A phenylalanine, its aromatic ring following directly on a proline, sat in a loop of the target, the mitochondrial large ribosomal subunit protein mL53 from Cypriniformes.

The target sequence was: MAASRGAVVLKTVKKIVVQLCPFESNVRSTRDFLVMVGSEKARSSNINCEIITEVKHDRSESVIDITFVDGERLVMKGSKLTTQEMLSALQTRCSAKNPQAKAGDKK

The starting design, an 84-residue minibinder, was: GELLLNEKPKNEKEAERVMRRYLRAFLKAKREKDEDLIDRLFKQIRKKVGSFEQVWNLYSFAYVLGVISEKRFERLMKELEEEQ

Folding the sequences together gives this model.
């Protein structure tokens, strides 16, 4: 039944804006992050989450700008983080805003 | 000018020019919903783009920009890895 890969849950996320330059040498981590959050399974977890990708042509560093439903913002620089680090940063904040996903506390 | 069809890049500057033309063509094809152009571009990528990493990069961008479906992207990436 659930033979799929691990899924990113976007329930507490309002919008993700990604600016990337395809010729920037460190773009791969940002691109792979987008593959993970843009998958059909991730998008189905919150159909109201907007995901916007902007292609830059000036070799600027990739920027991932996440707005949560409570108004908090998480801004990540793609040249400094691996895909897994970016996913962890997102998931940590999502867990903090949805306590039932957090393990190891009470009940 | 059919640089996309008949030229293999000779150095990294030429490779970037080719990649920029493909990305620009992808964005145009998506905006205009030109499926024939998309298919033609993908046929040429396998013949003309010079390195495995550049092809990987271009396929990944086609997916994240919505030019190709998730299913097509996964198939293309599998084929690319098998050729290595």
């Amino acid at each position: 039944m659930a033979a799929s890969r691990g899924a990113v849950v976007l329930k507490t996320v309002k919008k993700i804006v990604v600016q990337l330059c395809p010729f920037e040498s460190n773009v791969r981590s940002t691109r792979d992050f987008l593959v993970m959050v843009g998958s059909e399974k991730a998008r189905s977890s919150n159909i109201n989450c907007e995901i916007i990708t902007e292609v830059k042509h000036d070799r600027s560093e990739s920027v991932i700008d996440i707005t949560f439903v409570d108004g908090e913002r998480l801004v990540m620089k793609g040249s400094k983080l691996t895909t897994q680090e970016m996913l962890s940063a997102l998931q940590t904040r999502c867990s903090a805003k949805n306590p039932q996903a957090k393990a190891g506390d009470k009940k | 000018g059919e640089l996309l069809l008949n030229e293999k890049p000779k150095n990294e500057k030429e490779a970037e020019r080719v990649m920029r033309r493909y990305l620009r063509a992808f964005l145009k094809a998506k905006r205009e919903k030109d499926e024939d152009l998309i298919d033609r571009l993908f046929k040429q990528i396998r013949k003309k783009v010079g390195s495995f990493e550049q092809v990987w990069n271009l396929y990944s961008f086609a997916y994240v920009l919505g030019v190709i479906s998730e299913k097509r992207f996964e198939r293309l990436m599998k084929e690319l890895e098998e050729e290595q």

All structures and changes in binding were computed, and none was measured at the bench. Each variant was made from the incumbent, the best design up to that point. The starting design itself could not be placed reliably on the target.

The first variant changed Trp56 to Tyr and Ser60 to Trp, both in binder helix 3, and the predicted outcome for binding was a decline. The pair trimmed one aromatic side chain and installed another a turn away. Neither design had a dependable pose, so no contact could account for the loss.

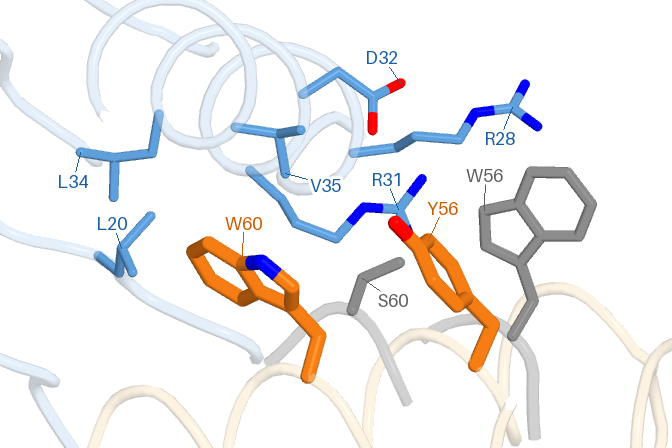
Binder Ser60 to Trp and Trp56 to Tyr, with old side chains gray, new ones orange, and target residues including Arg31, Asp32 and Val35 blue. These views use one predicted model apiece and draw its polar contacts as dashes; the description keeps to bonds found in a majority of the models.

The variant with Leu23 to Ala in helix 1 and Phe61 to Tyr in helix 3 was predicted to bind less strongly. One mutation removed hydrophobic bulk and the other added a hydroxyl to a ring. With the binder's placement still uncertain, their effects could not be traced.

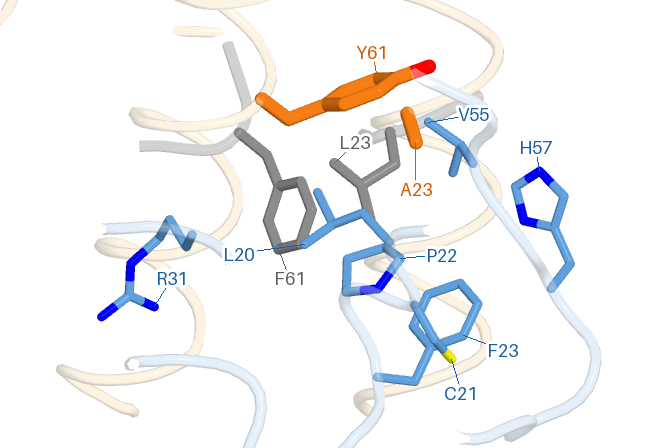
Binder Phe61 to Tyr and Leu23 to Ala, with target Leu20, Pro22, Phe23 and Arg31.

Glu16 to Val in helix 1, together with Tyr63 to Val in helix 3, weakened predicted binding. Valine branches close to the backbone and is a relatively poor helix former, a possible cost here, but there was no trustworthy interface to inspect.

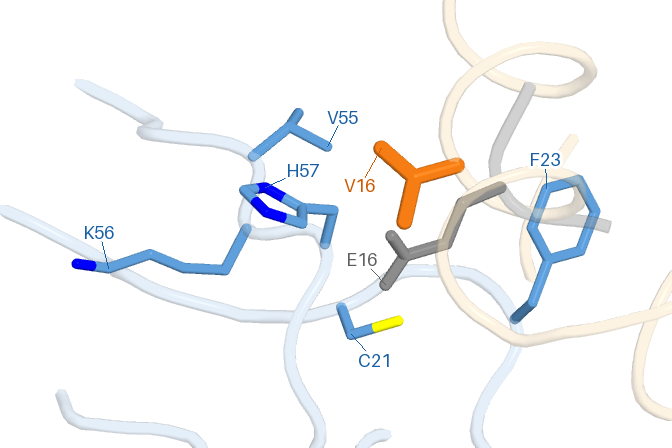
Binder Glu16 to Val, the old binder laid onto the new pose, with target Phe23, Val55 and His57.

The binder with Glu16 to Arg and Ser69 to Asp roughly matched the incumbent in predicted binding and was not kept. Reversing a charge in helix 1 and adding a negative one in a loop left the binding mode unresolved.

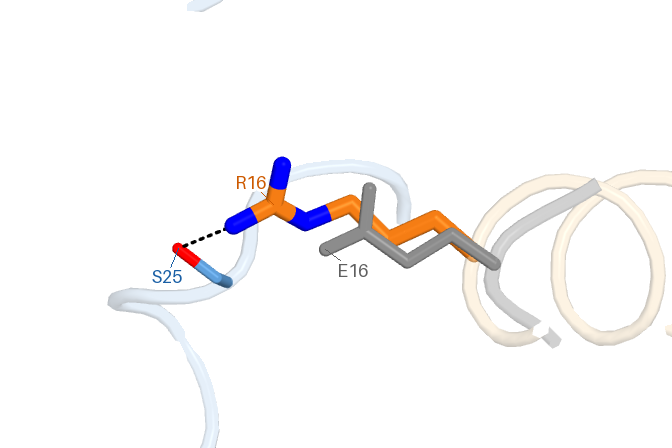
Binder Glu16 to Arg, the old binder laid onto the new pose, with target Ser25.

Judged against the incumbent, the variant with Glu16 to Asp and Val64 to Leu had a looser predicted hold. Both mutations were conservative, shortening an acid in helix 1 and enlarging a hydrophobic residue in helix 3. No credible pose emerged to explain the decline.

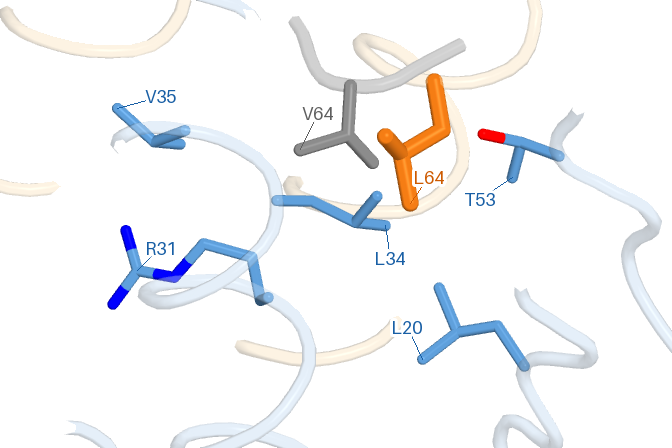
Binder Val64 to Leu, with target Arg31, Leu34, Val35 and Thr53.

Next, Phe61 was changed to Trp and Val64 to Ile, and computed binding declined. Adding bulk on neighbouring turns of helix 3 did not settle the binder onto the target, and neither mutation could be blamed individually.

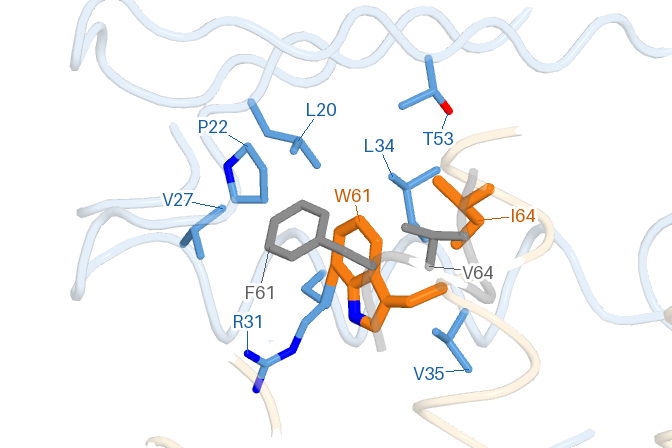
Binder Phe61 to Trp and Val64 to Ile, with target Leu20, Pro22, Arg31 and Leu34.

The variant carrying Glu16 to Ala and Phe61 to Leu was expected to bind less strongly. It gave up a charge and an aromatic ring, and its contacts were again too uncertain to interpret. The starting design remained the incumbent.

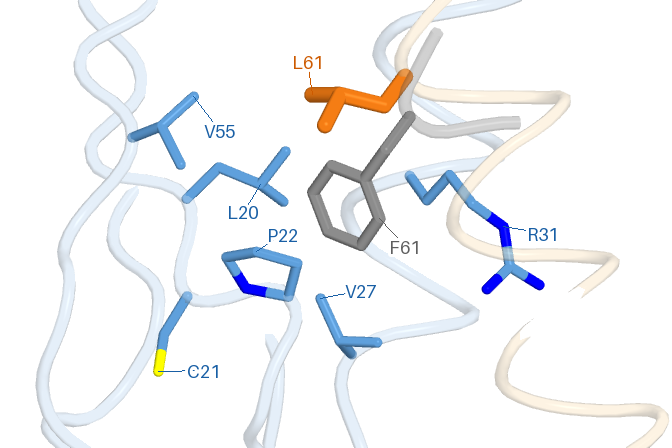
Binder Phe61 to Leu, with target Leu20, Pro22 and Arg31.

Asn57 to Ile and Ser60 to Gln, both in helix 3, greatly improved predicted binding. The binder now took up a well-defined position. Its Ile57 lay against the target's loop residue Phe23 and helical Arg31, while its Gln60 hydrogen-bonded to target Arg31 and Asp32 and rested against Arg31 and Val35.

Isoleucine offers a nonpolar surface suited to a phenyl ring and to the hydrocarbon stem of arginine. Glutamine reaches farther than serine, and its amide can both accept a hydrogen bond from arginine and donate one to aspartate. Packing and directional bonds plausibly fixed the helix in place together, although their shares were not separated. Both mutations were carried forward.

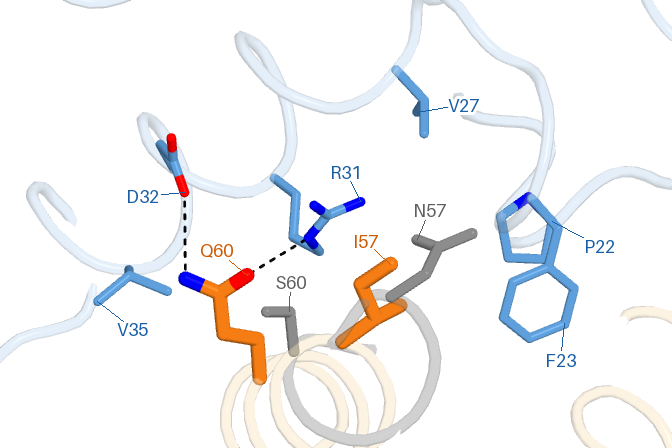
Binder Ser60 to Gln and Asn57 to Ile, with target Phe23, Arg31, Asp32 and Val35.

The binder with Tyr63 to Phe and Val64 to Ile was predicted to outbind the new incumbent by a wide margin. Binder Tyr63 had touched target Val35 and hydrogen-bonded to the backbone of Gly38; Phe63 lost that bond but packed against both residues. Binder Ile64 kept valine's contacts with target Leu34 and Val35 and also reached Arg31 and Thr53.

Closer nonpolar packing along the target helix probably outweighed the lost bond, since glycine leaves room for a ring to approach. Ile64 had appeared earlier in a losing pair, a reminder that a double mutant gives no verdict on either member alone. This variant became the incumbent.

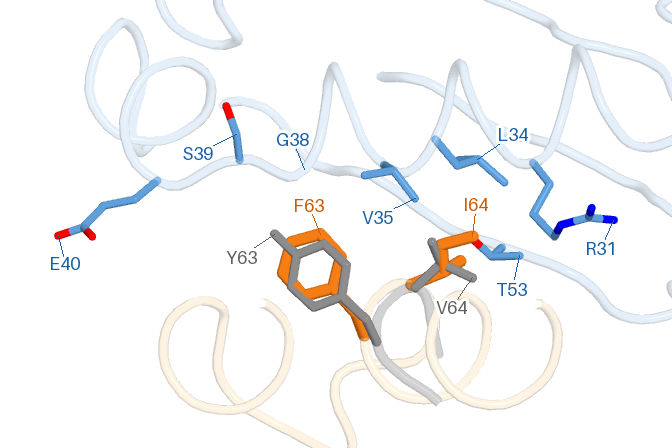
Binder Val64 to Ile and Tyr63 to Phe, with target Arg31, Leu34, Val35, Gly38 and Thr53.

With Leu23 to Asp and Phe63 to Val, the modelled hold on the target was far looser than the incumbent's. Binder Leu23 had covered target Pro22 and Phe23, and binder Phe63 had lain over Val35 and Gly38. The variant no longer docked convincingly, perhaps because a charge now faced one nonpolar patch and a much shorter side chain faced the other.

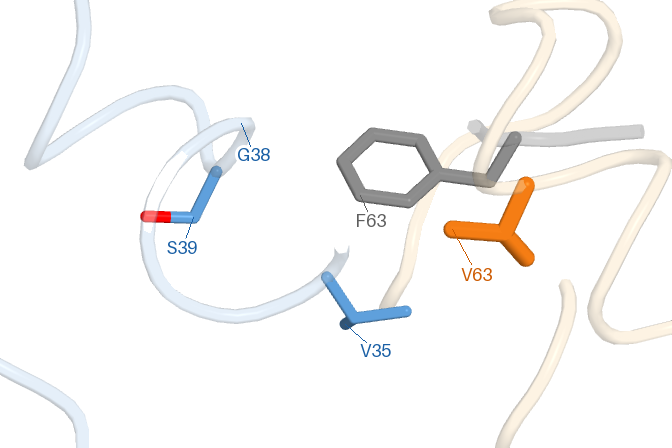
Binder Phe63 to Val, with target Val35, Gly38 and Ser39.

Glu16 was then changed to Arg and Glu70, in helix 4, also to Arg, and the predicted outcome was a steep decline. Binder Arg70 replaced a close approach of like charges with a salt bridge to target Glu40, but lost glutamate's hydrogen bond to that residue's backbone. Binder residue 16 came away from target Phe23. Elsewhere, binder Arg20 lost its hydrogen bond to target His57, and binder Ile57 and Ile64 lost contact with target Phe23 and Thr53, respectively. The salt bridge apparently could not repay such scattered losses.

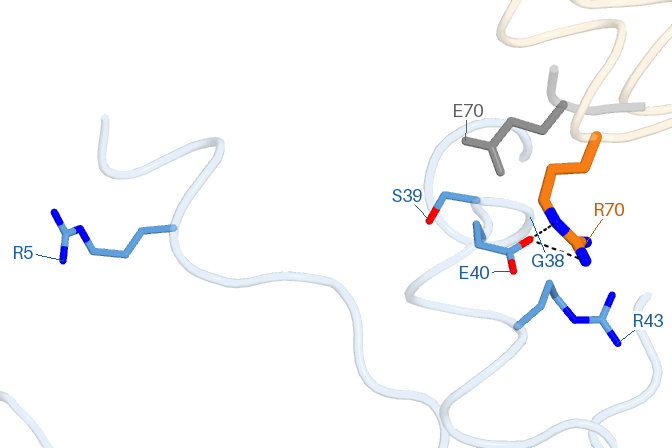
Binder Glu70 to Arg, with target Ser39, Glu40 and Arg43.

The variant with Leu65 to Asn in helix 3 and Phe73 to Leu in helix 4 was predicted to bind much less strongly. In the incumbent, Leu65 had met target Thr53 and Phe73 had met target Val35. Making the first polar and the second smaller may have undermined that packing, as the binder lost its defined position.

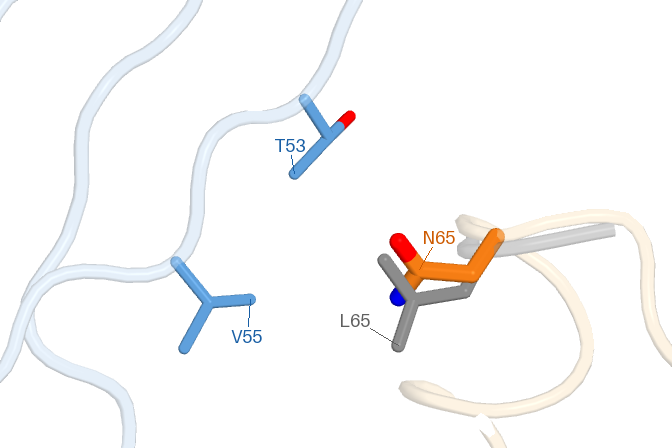
Binder Leu65 to Asn, the variant laid onto the earlier design's pose, with target Thr53 and Val55.

Glu16 to Arg, paired with Lys43 to Glu in helix 2, had essentially no effect on predicted binding. Binder Arg16 kept the contact with target Phe23, adding a hydrogen bond to its backbone and a salt bridge to target Glu24. Binder residue 43 made no lasting target contact in either form. The new polar bonds may have gained little over bonds to water. Because Arg16 was tolerated here, Arg70 seemed the likelier cause of the decline in the double arginine variant. The incumbent stayed.

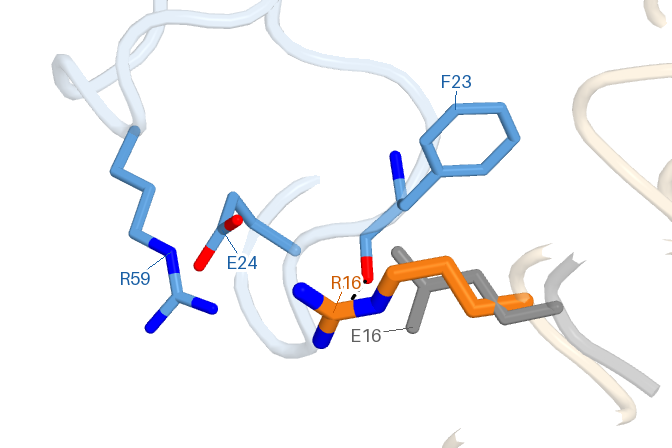
Binder Glu16 to Arg, with target Phe23, Glu24 and Arg59.

The binder with Phe61 to Tyr and Ile64 to Lys fell far short of the incumbent in predicted binding. It adopted a different pose, in which residue 61 left target Leu20, Pro22 and Arg31 for Val55 and His57, hydrogen-bonding to the histidine. Binder Lys64 bonded to the backbone of target Thr53 but kept none of isoleucine's packing. The cost of burying a charge against target Leu34 and Val35 could have driven the shift.

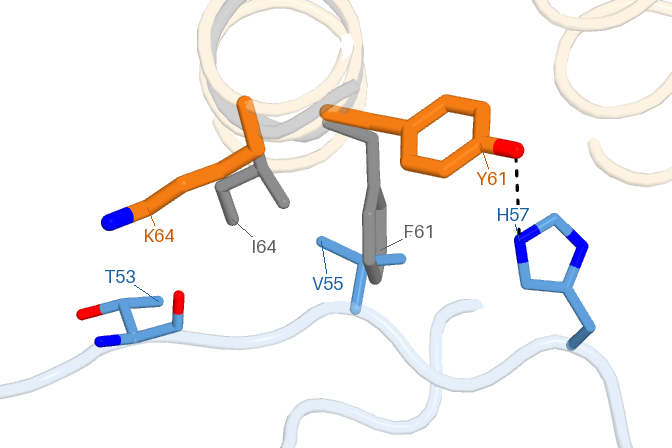
Binder Phe61 to Tyr and Ile64 to Lys, the old binder laid onto the new pose, with target Thr53, Val55 and His57.

Compared with the incumbent, the variant with Leu23 to Val and Glu70 to Thr had a far looser computed hold. Both shorter side chains kept their packing partners, but Thr70 lacked the hydrogen bond to the backbone of target Glu40. In binder helix 1, Glu16 and Met19 parted from target Phe23, and Arg20 lost its bond to target His57.

Meanwhile, binder Leu27 reached target Val55, binder Ile64 gained a backbone hydrogen bond with target Thr53, and binder Glu74 came near the like-charged target Glu40. Poorer coverage of the target's phenylalanine may have outweighed the new attractions.

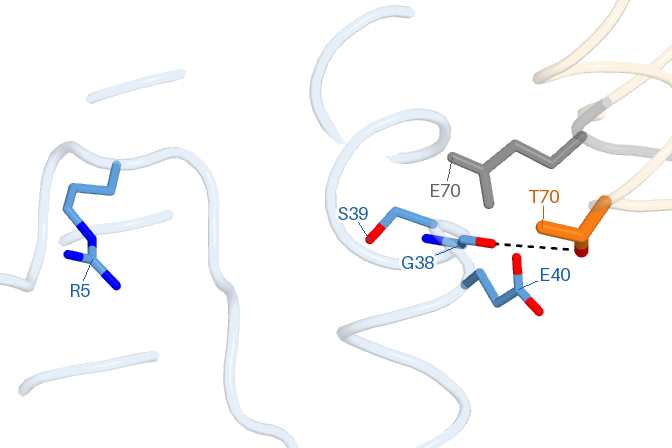
Binder Glu70 to Thr, with target Gly38, Ser39 and Glu40.

Changing Glu16 to Pro and Leu23 to Lys brought a large predicted decline. Both original residues had touched target Phe23, and the variant had no reliable pose. Proline may have distorted helix 1, while lysine put a charge where leucine had met target Pro22 and Phe23. Neither sign of charge had fared well at binder position 23, though each came with a second mutation.

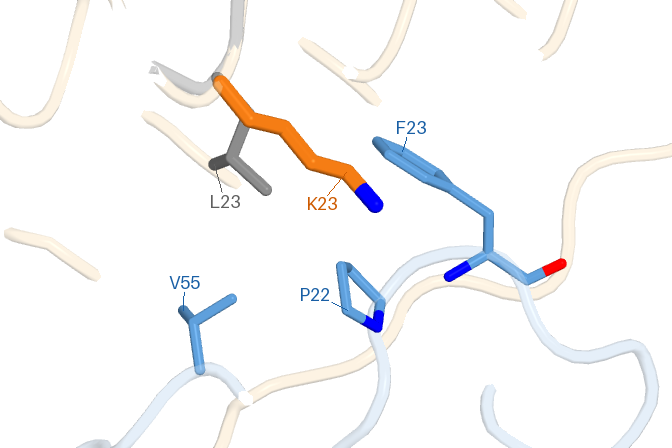
Binder Leu23 to Lys, the variant laid onto the earlier design's pose, with target Pro22, Phe23 and Val55.

The variant with Phe61 to Tyr and Leu65 to Phe was predicted to bind more strongly. Binder Tyr61 retained the contacts with target Leu20, Pro22 and Arg31, added Phe23, and hydrogen-bonded to the backbone of Pro22. Binder Phe65 spanned target Thr53 and Val55, where leucine had reached only Thr53, and binder Leu58 joined the packing around target Phe23.

A hydroxyl can satisfy a loop's backbone carbonyl, and a broad ring can cover alternate side chains along a strand, so either mutation might have helped. The earlier losses with Tyr61 may have reflected its partners, Ala23 and Lys64. Both new mutations were carried forward.

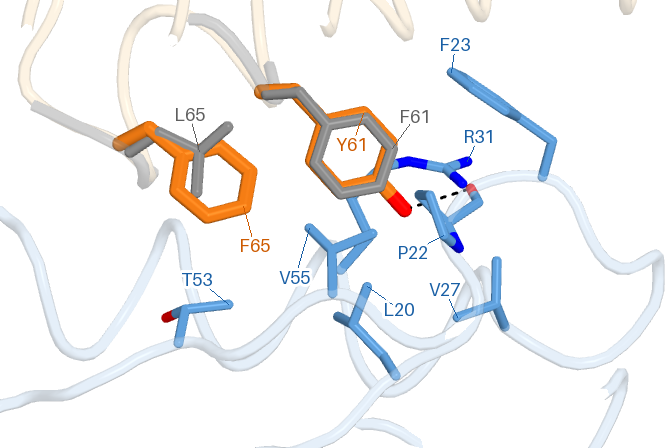
Binder Phe61 to Tyr and Leu65 to Phe, with target Leu20, Pro22, Phe23, Thr53 and Val55.

Ile57 to Phe and Leu58 to Phe, adjacent in helix 3, sharply weakened predicted binding. Binder Phe57 still touched target Arg31 but no longer Phe23, and binder Phe58 had no consistent target contact. Binder Tyr61 also lost target Phe23. Although binder Glu16 no longer lay close to the like-charged target Glu24, the larger rings seemed unable to fit around the target's phenylalanine as the aliphatic side chains had.

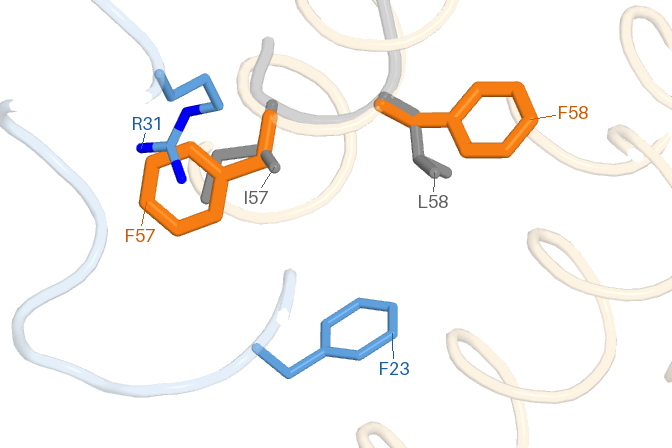
Binder Ile57 to Phe and Leu58 to Phe, with target Phe23 and Arg31.

The best design overall thus carried Asn57 to Ile, Ser60 to Gln, Phe61 to Tyr, Tyr63 to Phe, Val64 to Ile and Leu65 to Phe, all in helix 3. Its interface was modelled with confidence, and its predicted binding far surpassed that of the start.

Its sequence was: GELLLNEKPKNEKEAERVMRRYLRAFLKAKREKDEDLIDRLFKQIRKKVGSFEQVWILYQYAFIFGVISEKRFERLMKELEEEQ

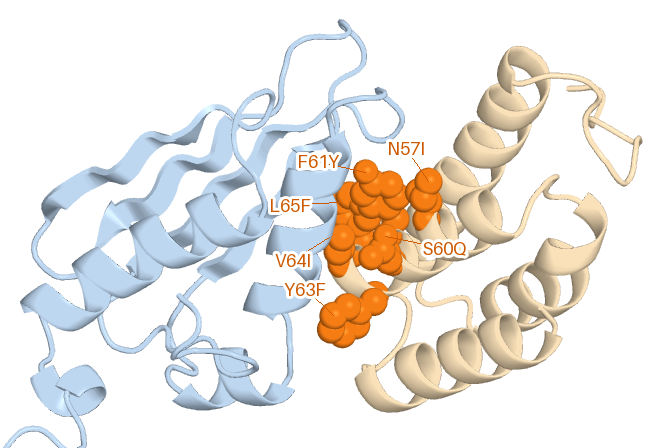
The whole final complex, with the target pale blue, the binder pale orange, and side chains that differ from the start as orange spheres.

The predictions favored a binder that surrounded target Phe23 and laid a largely nonpolar face along the target helix from Arg31 to Gly38. Around the phenylalanine, they preferred aliphatic side chains at binder Leu23, Ile57 and Leu58, supported by Glu16, Met19 and Arg20, with Tyr61 supplying both a ring and a hydrogen bond to the loop backbone. Along the target helix, they favored a long amide at binder position 60 to bridge Arg31 and Asp32, phenylalanines at binder positions 63 and 73, and isoleucine at 64. At the margins, binder Phe65 covered the target strand and binder Glu70 bonded to the backbone of target Glu40, despite their like charges.

Since mutations came in pairs, the things to avoid remained inferences: a charge at binder position 23 or 64, smaller side chains at 23, 63 or 73, a polar one at 65, phenyl rings at 57 and 58 together, and replacements at 70 that gave up the backbone bond. Overall, the predictions favored closely fitted nonpolar packing with well-placed hydrogen bonds, while the variants that added salt bridges gained nothing.